Q: How does a binder grip a surface that offers mostly acidic and polar side chains, with only a few greasy ones between them? That is the problem at this site, formed by helices and loops of an HTH cro/C1-type domain-containing protein from Christensenella. The binder is a nanobody.

Target: MVMKKFKLLRLKMYDQDITQEDIAQHIANVLNNTCSISHISDLFNGRSSWRMDEAYAVLDLLKVPHSELHKYFPKDGERSCFVQI

Starting design: QVQLQESGGGLVQAGGSLRLSCAVSGIISSDSVRYWYRQAPGKQRELVAIILRNGVINYADSAKGRFTISRDNTKNTVYLQMDNLKPEDTAVYYCNAREGGVYYWGQGTQVTVSS

The two are predicted to dock like this:
């Protein structure tokens, strides 16, 4: 059984009709850099780590208070529900 | 069925302004995601501006400071104000909507900026 990382974040995006492409565009827009969809895919799948400025930008996009950072960006992406094998 | 109709395109001299409008007919939420794309000859279609359901607005680098997206929810209409136009802004501009994973495209309106 494999669960996707960042499940609460993904649910919040679905609820607001926000896509990973919207995330990439927002990060690029507010941080004045390029942010590819492949970089976002790497972040959501745990192949790269979120920078703090990226995570705060995502919370701002979702209109979530920064005080809730740990709910949406836990240390290991909302811990896998994997059975430890 | 949902239809998007762009208007306000045309020929303008460099440094000029245009205001594009996009009227929506059919059943779609007035706060659904709205955005403008453009496609110049021989180039890929590129995002110009987007206004998300929660009101957050993002612009492509080429549009920042010159273009303004807005919407009038009472008329279910989205606008693109384009100022200080340059020849490289010449393209077909498309109005688009997204709701619940469904994408809706307009037919496009030509904007031509002469030097």
């Amino acid at each position: 059984m494999v669960m996707k990382k960042f499940k609460l974040l993904r649910l919040k995006m679905y609820d607001q009709d926000i896509t990973q492409e919207d995330i990439a565009q927002h990060i690029a827009n507010v941080l004045n850099n390029t942010c590819s969809i492949s970089h976002i895919s790497d972040l959501f799948n745990g192949r790269s780590s979120w920078r703090m400025d990226e995570a705060y930008a995502v919370l701002d996009l979702l209109k979530v208070p920064h005080s809730e950072l740990h709910k949406y960006f836990p240390k290991d992406g909302e811990r896998s529900c994997f059975v430890q094998i | 069925q949902v239809q998007l109709q762009e208007s306000g395109g045309g020929l303008v001299q460099a440094g000029g302004s245009l205001r594009l409008s996009c009227a929506v007919s059919g059943i779609i939420s007035s706060d659904s995601v709205r955005y403008w794309y453009r496609q110049a000859p021989g180039k890929q279609r590129e995002l110009v501006a987007i206004i998300l359901r929660n009101g957050v607005i993002n612009y492509a680098d080429s549009a920042k400071g010159r273009f303004t997206i807005s919407r009038d929810n009472t008329k279910n209409t989205v606008y693109l104000q384009m100022d200080n136009l340059k020849p490289e802004d010449t393209a077909v501009y498309y109005c688009n909507a997204r709701e619940g994973g469904v994408y809706y495209w307009g037919q496009g309106t030509q904007v031509t900026v002469s030097s």

A: Polar groups that give up water need well-placed partners in return. All the structures and binding effects here come from prediction, not from laboratory tests. Numbering is sequential along each chain, not by an antibody scheme. Substitutions are always in the binder, and the residues they contact are the target's. Each candidate is compared with the working design, the best so far.

Q: Tyr35 in CDR1 has no steady contact, and Arg53 in CDR2 only grazes the target's Asp15 and Gln16. Is Tyr35Arg with Arg53Lys neutral for binding?

A: No, it is predicted to be very detrimental. The candidate cannot be placed on the target with confidence, and the sparse original contacts don't explain why.

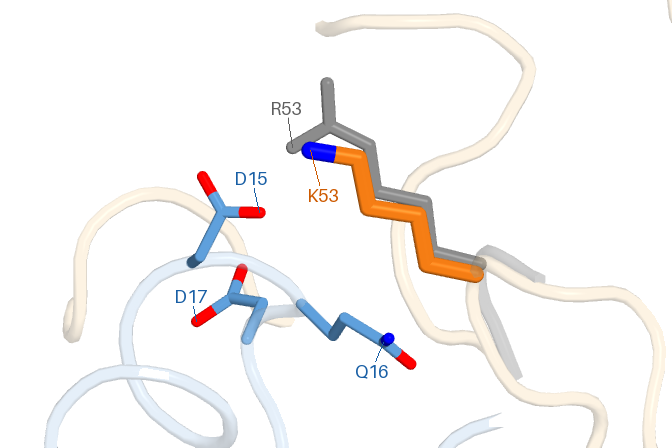
Arg53Lys beside target Asp15, Gln16 and Asp17, with the old side chain gray, the new one orange and target residues blue. Only one of the repeated predictions is pictured each time, with dashes for its possible hydrogen bonds; the text counts only contacts that most of the models share.

Q: Tyr59 in CDR2 brushes Asn29. Does Tyr59Leu reduce affinity?

A: Yes, predicted affinity falls sharply. Leucine still brushes Asn29, while the binder's Leu52 loses contact with Asp22. The effect may be indirect, since little changes at position 59.

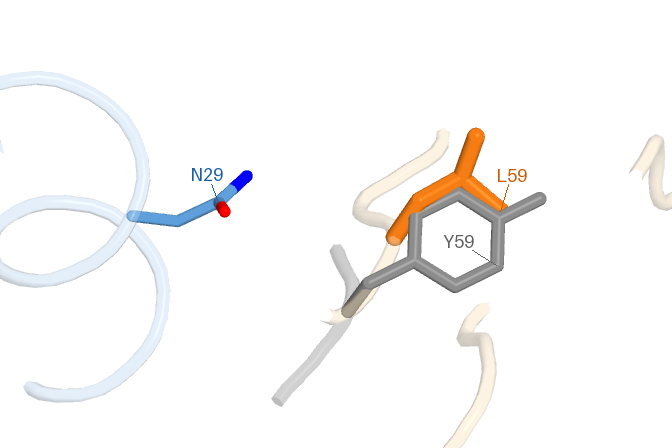
Tyr59Leu beside target Asn29.

Q: Besides Arg53, consider Asn54 in CDR2, which hydrogen-bonds to Gln16, Lys63 and the Leu61 backbone, and Arg98 in CDR3, which forms salt bridges with Asp17 and Asp22 and bonds to the Asp17 backbone. Is binding diminished with Arg53Ser, Asn54Ala and Arg98Leu?

A: Yes, greatly, by prediction, and no reliable complex emerges. Removing positive charge and hydrogen-bonding side chains probably leaves this acidic surface short of partners, though no single substitution can be blamed.

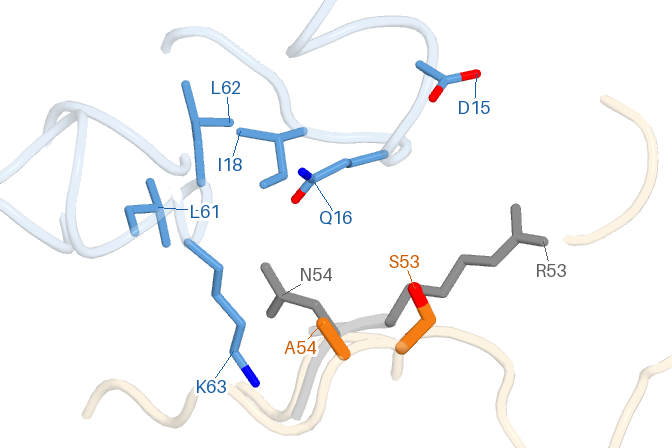
Asn54Ala and Arg53Ser, laid onto the earlier design's pose, near target Asp15, Gln16, Leu61 and Lys63.

Q: Asn58 in CDR2 lies against His26 and Asn29 and hydrogen-bonds to both, while Tyr59 skims Asn29. Is Asn58His with Tyr59Asn expected to enhance or reduce affinity?

A: It is expected to reduce it. His58 bonds to His26 and meets Gln25 but loses Asn29, and Asn59 only skims Gln25 and Asn29. The binder's Lys64 loses its bond to the Asn29 backbone, and Leu52 leaves Asp22. A looser hold around Asn29 may contribute.

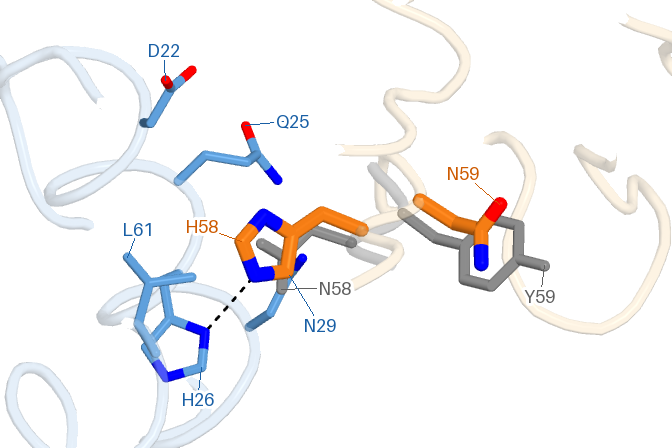
Asn58His and Tyr59Asn near target Gln25, His26 and Asn29.

Q: Asn54 reaches Gln16, Leu61 and Lys63. Is Asn54Thr alone neutral?

A: No, it is predicted to be strongly detrimental. Threonine keeps the bond to the Leu61 backbone and still touches Lys63, but the bonds to Gln16 and Lys63 go. In this design, a new bond from the binder's Tyr35 to Asp22 apparently cannot compensate.

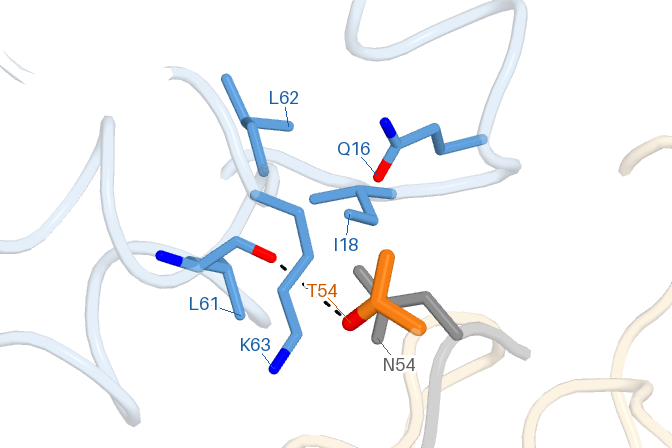
Asn54Thr near target Gln16, Leu61, Leu62 and Lys63.

Q: Tyr35 has no steady partner, Leu52 in CDR2 rests on Asp22 and Leu61, and Gly100 in CDR3 bonds to Asp17 through its backbone. Do Tyr35Arg, Leu52Tyr and Gly100Arg reduce affinity?

A: No, predicted affinity rises, and this becomes the working design. Arg35 forms a salt bridge with Asp22, and Tyr52 covers Asp22 and Leu61. Arg100 keeps the backbone bond, lies along Asp17 and bonds to the Tyr14 backbone. Better charge matching and coverage plausibly outweigh some lost bonds to Asn29, but the credit is shared.

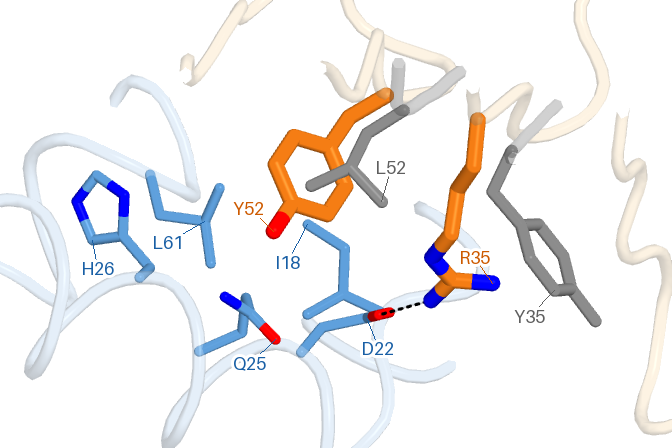
Leu52Tyr and Tyr35Arg near target Ile18, Asp22 and Leu61.

Q: Glu99 in CDR3 hardly touches Asp17. Is binding diminished with Glu99Asp?

A: Yes, it is predicted to weaken. Asp99 is just as peripheral, and the binder's Arg98 gains contact with Asp17, but Arg100 loses its Tyr14 bond and its packing against Asp17. Holding the carboxylate closer to the backbone may unsettle the loop.

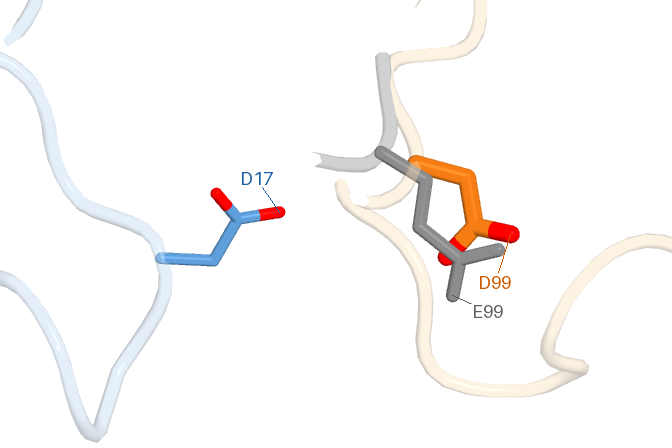
Glu99Asp beside target Asp17.

Q: Tyr52 covers Asp22 and Leu61, Val56 in CDR2 contacts Leu61 and Lys63, and Glu99 skims Asp17. Should Tyr52Leu, Val56Ile and Glu99Asp enhance or reduce affinity?

A: They are expected to reduce it greatly. All keep their partners, yet Arg100 suffers the same losses, and the binder's Tyr59 loses a backbone bond to Asn29. The drop exceeds that from Glu99Asp alone, suggesting an added cost at position 52, 56 or both.

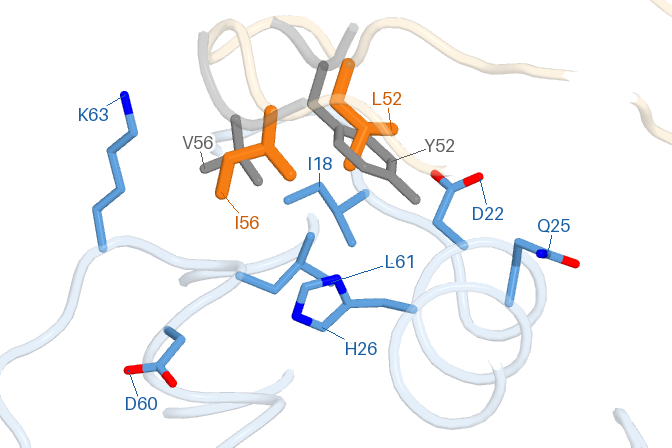
Val56Ile and Tyr52Leu near target Asp22, Leu61 and Lys63.

Q: Arg35 pairs with Asp22, Tyr52 sits on Asp22 and Leu61, and Glu99 grazes Asp17. Is the combination of Arg35Pro, Tyr52Phe and Glu99Ile neutral?

A: Yes, roughly neutral in the prediction, so the working design stays. Pro35 and Ile99 have no steady contacts, while Phe52 keeps the same partners. Unless the effects cancel, the Arg35 salt bridge and the Tyr52 hydroxyl both seem dispensable.

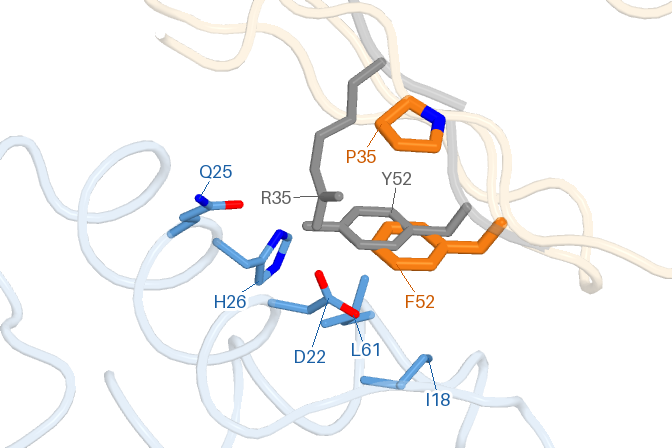
Tyr52Phe and Arg35Pro near target Ile18, Asp22 and Leu61.

Q: Tyr52 covers Asp22 and Leu61, Asn54 bonds to Gln16, Leu61 and Lys63, and Arg100 holds Tyr14 and Asp17. Do Tyr52Gly, Asn54Asp and Arg100Tyr reduce affinity?

A: Yes, predicted affinity drops steeply, with no trustworthy placement on the target. Glycine removes a packing surface, and aspartate cannot donate a side-chain hydrogen bond to a backbone carbonyl. Either could matter, but the three substitutions are not separated.

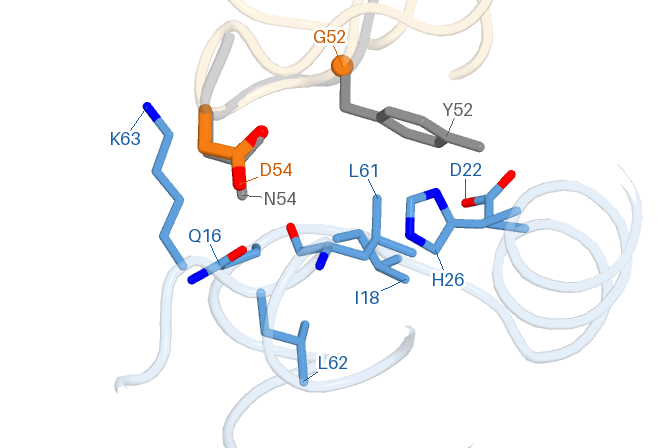
Asn54Asp and Tyr52Gly, laid onto the earlier design's pose, near target Gln16, Asp22, Leu61 and Lys63.

Q: Arg53 brushes Asp15 and Gln16, and Val56 leans on Leu61 and Lys63. Is binding diminished with Arg53Leu and Val56Ser?

A: Yes, modelled binding is weaker. Leu53 settles against Gln16, and Ser56 trades its packing for a bond to the Leu61 backbone. The cost may lie in lost nonpolar contact, or in lost positive charge near the target's acids.

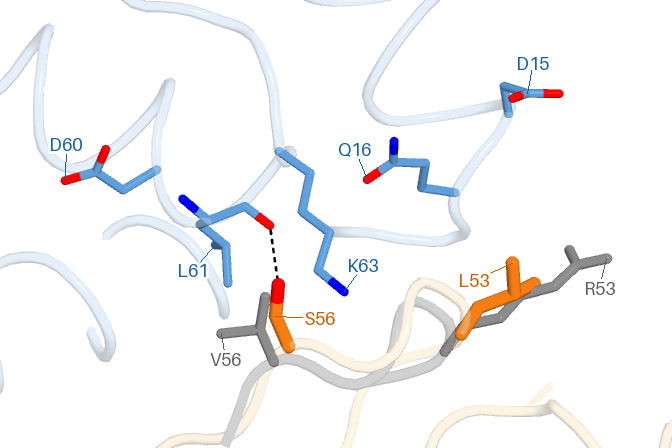
Val56Ser and Arg53Leu near target Asp15, Gln16, Leu61 and Lys63.

Q: Tyr59 bonds to Asn29 through its backbone, and Tyr103 in CDR3 grazes Glu21. Are Tyr59Asn and Tyr103Phe expected to enhance or reduce affinity?

A: Neither is expected, and the working design stays. Asn59 keeps the bond, which needs no particular side chain, and Phe103 has no steady contact. That leaves the earlier cost of leucine at 59 unexplained.

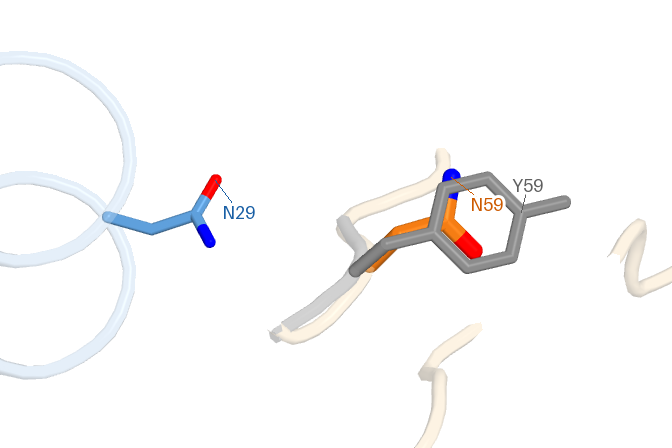
Tyr59Asn beside target Asn29.

Q: Val33 in CDR1 skims Asp17, Tyr52 rests on Asp22 and Leu61, and Tyr103 skims Glu21. Are Val33Tyr, Tyr52His and Tyr103Ser neutral together?

A: No, they are predicted to be highly detrimental. His52 keeps its partners, Ser103 has none, and Tyr33 bonds to Asp22. Meanwhile the binder's Arg98 loses its Asp22 salt bridge and its bond to the Asp17 backbone. The bulky Tyr33 may displace it, a loss that new contacts elsewhere seem not to repay.

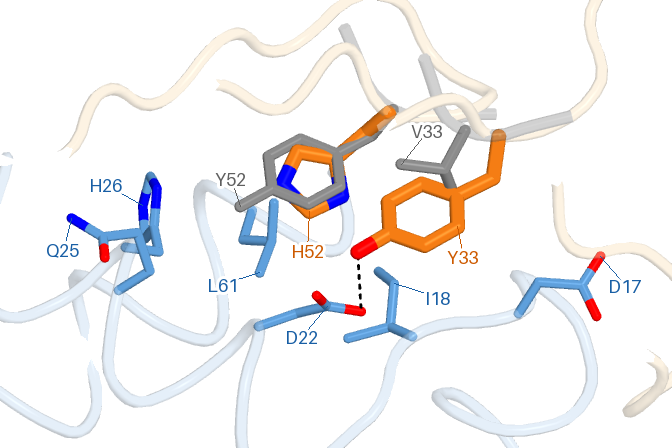
Tyr52His and Val33Tyr near target Asp17, Asp22 and Leu61.

Q: Arg53 only brushes Asp15 and Gln16, while Arg100 bonds to the Tyr14 backbone and holds Asp17. Do Arg53Lys and Arg100Tyr reduce affinity?

A: No, predicted affinity increases, and both enter the working design. Lys53 lies against Gln16. Tyr100 covers Tyr14 and Asp17, bonds to the backbones of Tyr14 and Asp15, and keeps its own backbone bond to Asp17. Arg98 also gains a salt bridge to Asp17. A ring tipped with a hydroxyl seems to suit this spot, though the gain belongs to the pair. Both substitutions appeared in poorer candidates, so their company evidently matters.

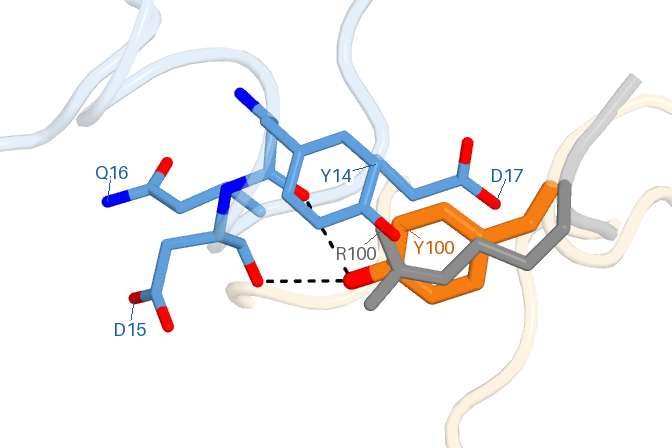
Arg100Tyr near target Tyr14, Asp15, Gln16 and Asp17.

Q: Glu99 grazes Asp17, and Tyr100 engages Tyr14, Asp15 and Asp17. Is binding diminished with Glu99Asp and Tyr100Phe?

A: Yes, severely, in the prediction. Asp99 stays marginal, and Phe100 retains only the backbone bond to Asp17. The hydroxyl probably anchors the ring, but Glu99Asp by itself also disturbed position 100 earlier, so it may share the blame.

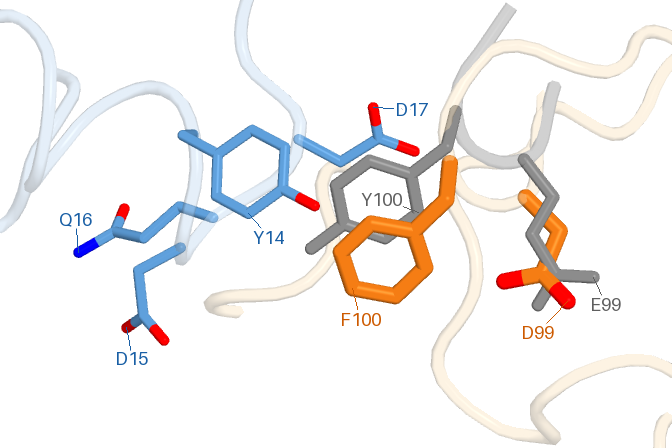
Tyr100Phe and Glu99Asp near target Tyr14, Asp15 and Asp17.

Q: Asn54 lies against Gln16 and Lys63 and bonds to both, as well as to the Leu61 backbone. Is Asn54Thr expected to enhance or reduce affinity in this working design?

A: It is expected to enhance it, and is carried forward. Thr54 keeps the Leu61 bond and now nestles against Gln16 and Leu62, while the binder's Asn58 regains its bond to Asn29. The same substitution fared very poorly in the starting design, where it lacked that packing. The intervening changes may seat the loop so that threonine fits.

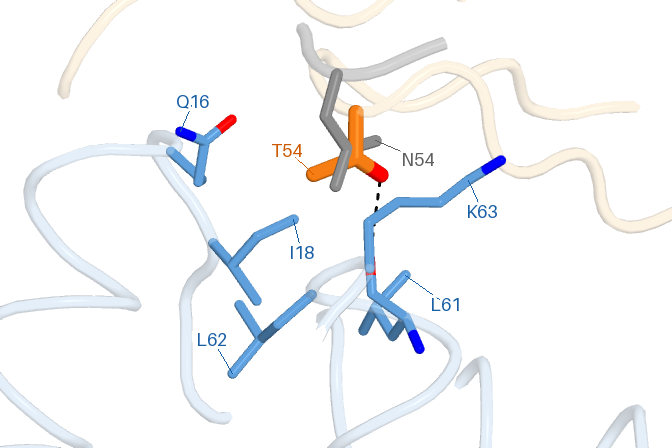
Asn54Thr near target Gln16, Leu61, Leu62 and Lys63.

Q: Which design comes out best overall?

A: This last one, with Tyr35Arg, Leu52Tyr, Arg53Lys, Asn54Thr and Gly100Tyr relative to the start. Its interface is confidently modelled, and it is predicted to bind far better than the starting design.

Best design: QVQLQESGGGLVQAGGSLRLSCAVSGIISSDSVRRWYRQAPGKQRELVAIIYKTGVINYADSAKGRFTISRDNTKNTVYLQMDNLKPEDTAVYYCNAREYGVYYWGQGTQVTVSS

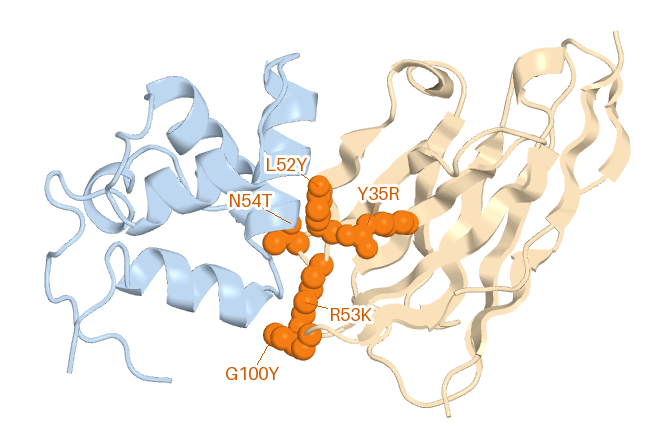
The whole final complex, with the target pale blue, the binder pale orange and side chains that differ from the start as orange spheres.

Q: What does this target want from a binder?

A: In CDR3, the predictions favor Arg98 bridging the target's Asp17 and Asp22, and Tyr100 pairing a ring with hydrogen bonds to the backbone of Tyr14 and Asp15. In CDR2, they favor tyrosine or phenylalanine at 52 over Asp22 and Leu61, lysine at 53 against Gln16, and a small hydrogen-bond donor at 54 for the Leu61 backbone, with threonine preferred only in the later setting. Val56 supplies nonpolar contact with Leu61 and Lys63, and Asn58 bonds to His26 and Asn29. The Arg35 salt bridge appears optional.

They disfavor aspartate at 99 and leucine at 59. With less certainty, because these changes came in groups, they also disfavor crowding Arg98, stripping positive charge, and removing the ring at 52 or the hydroxyl at 100. A substitution's predicted value can reverse as the rest of the binder changes.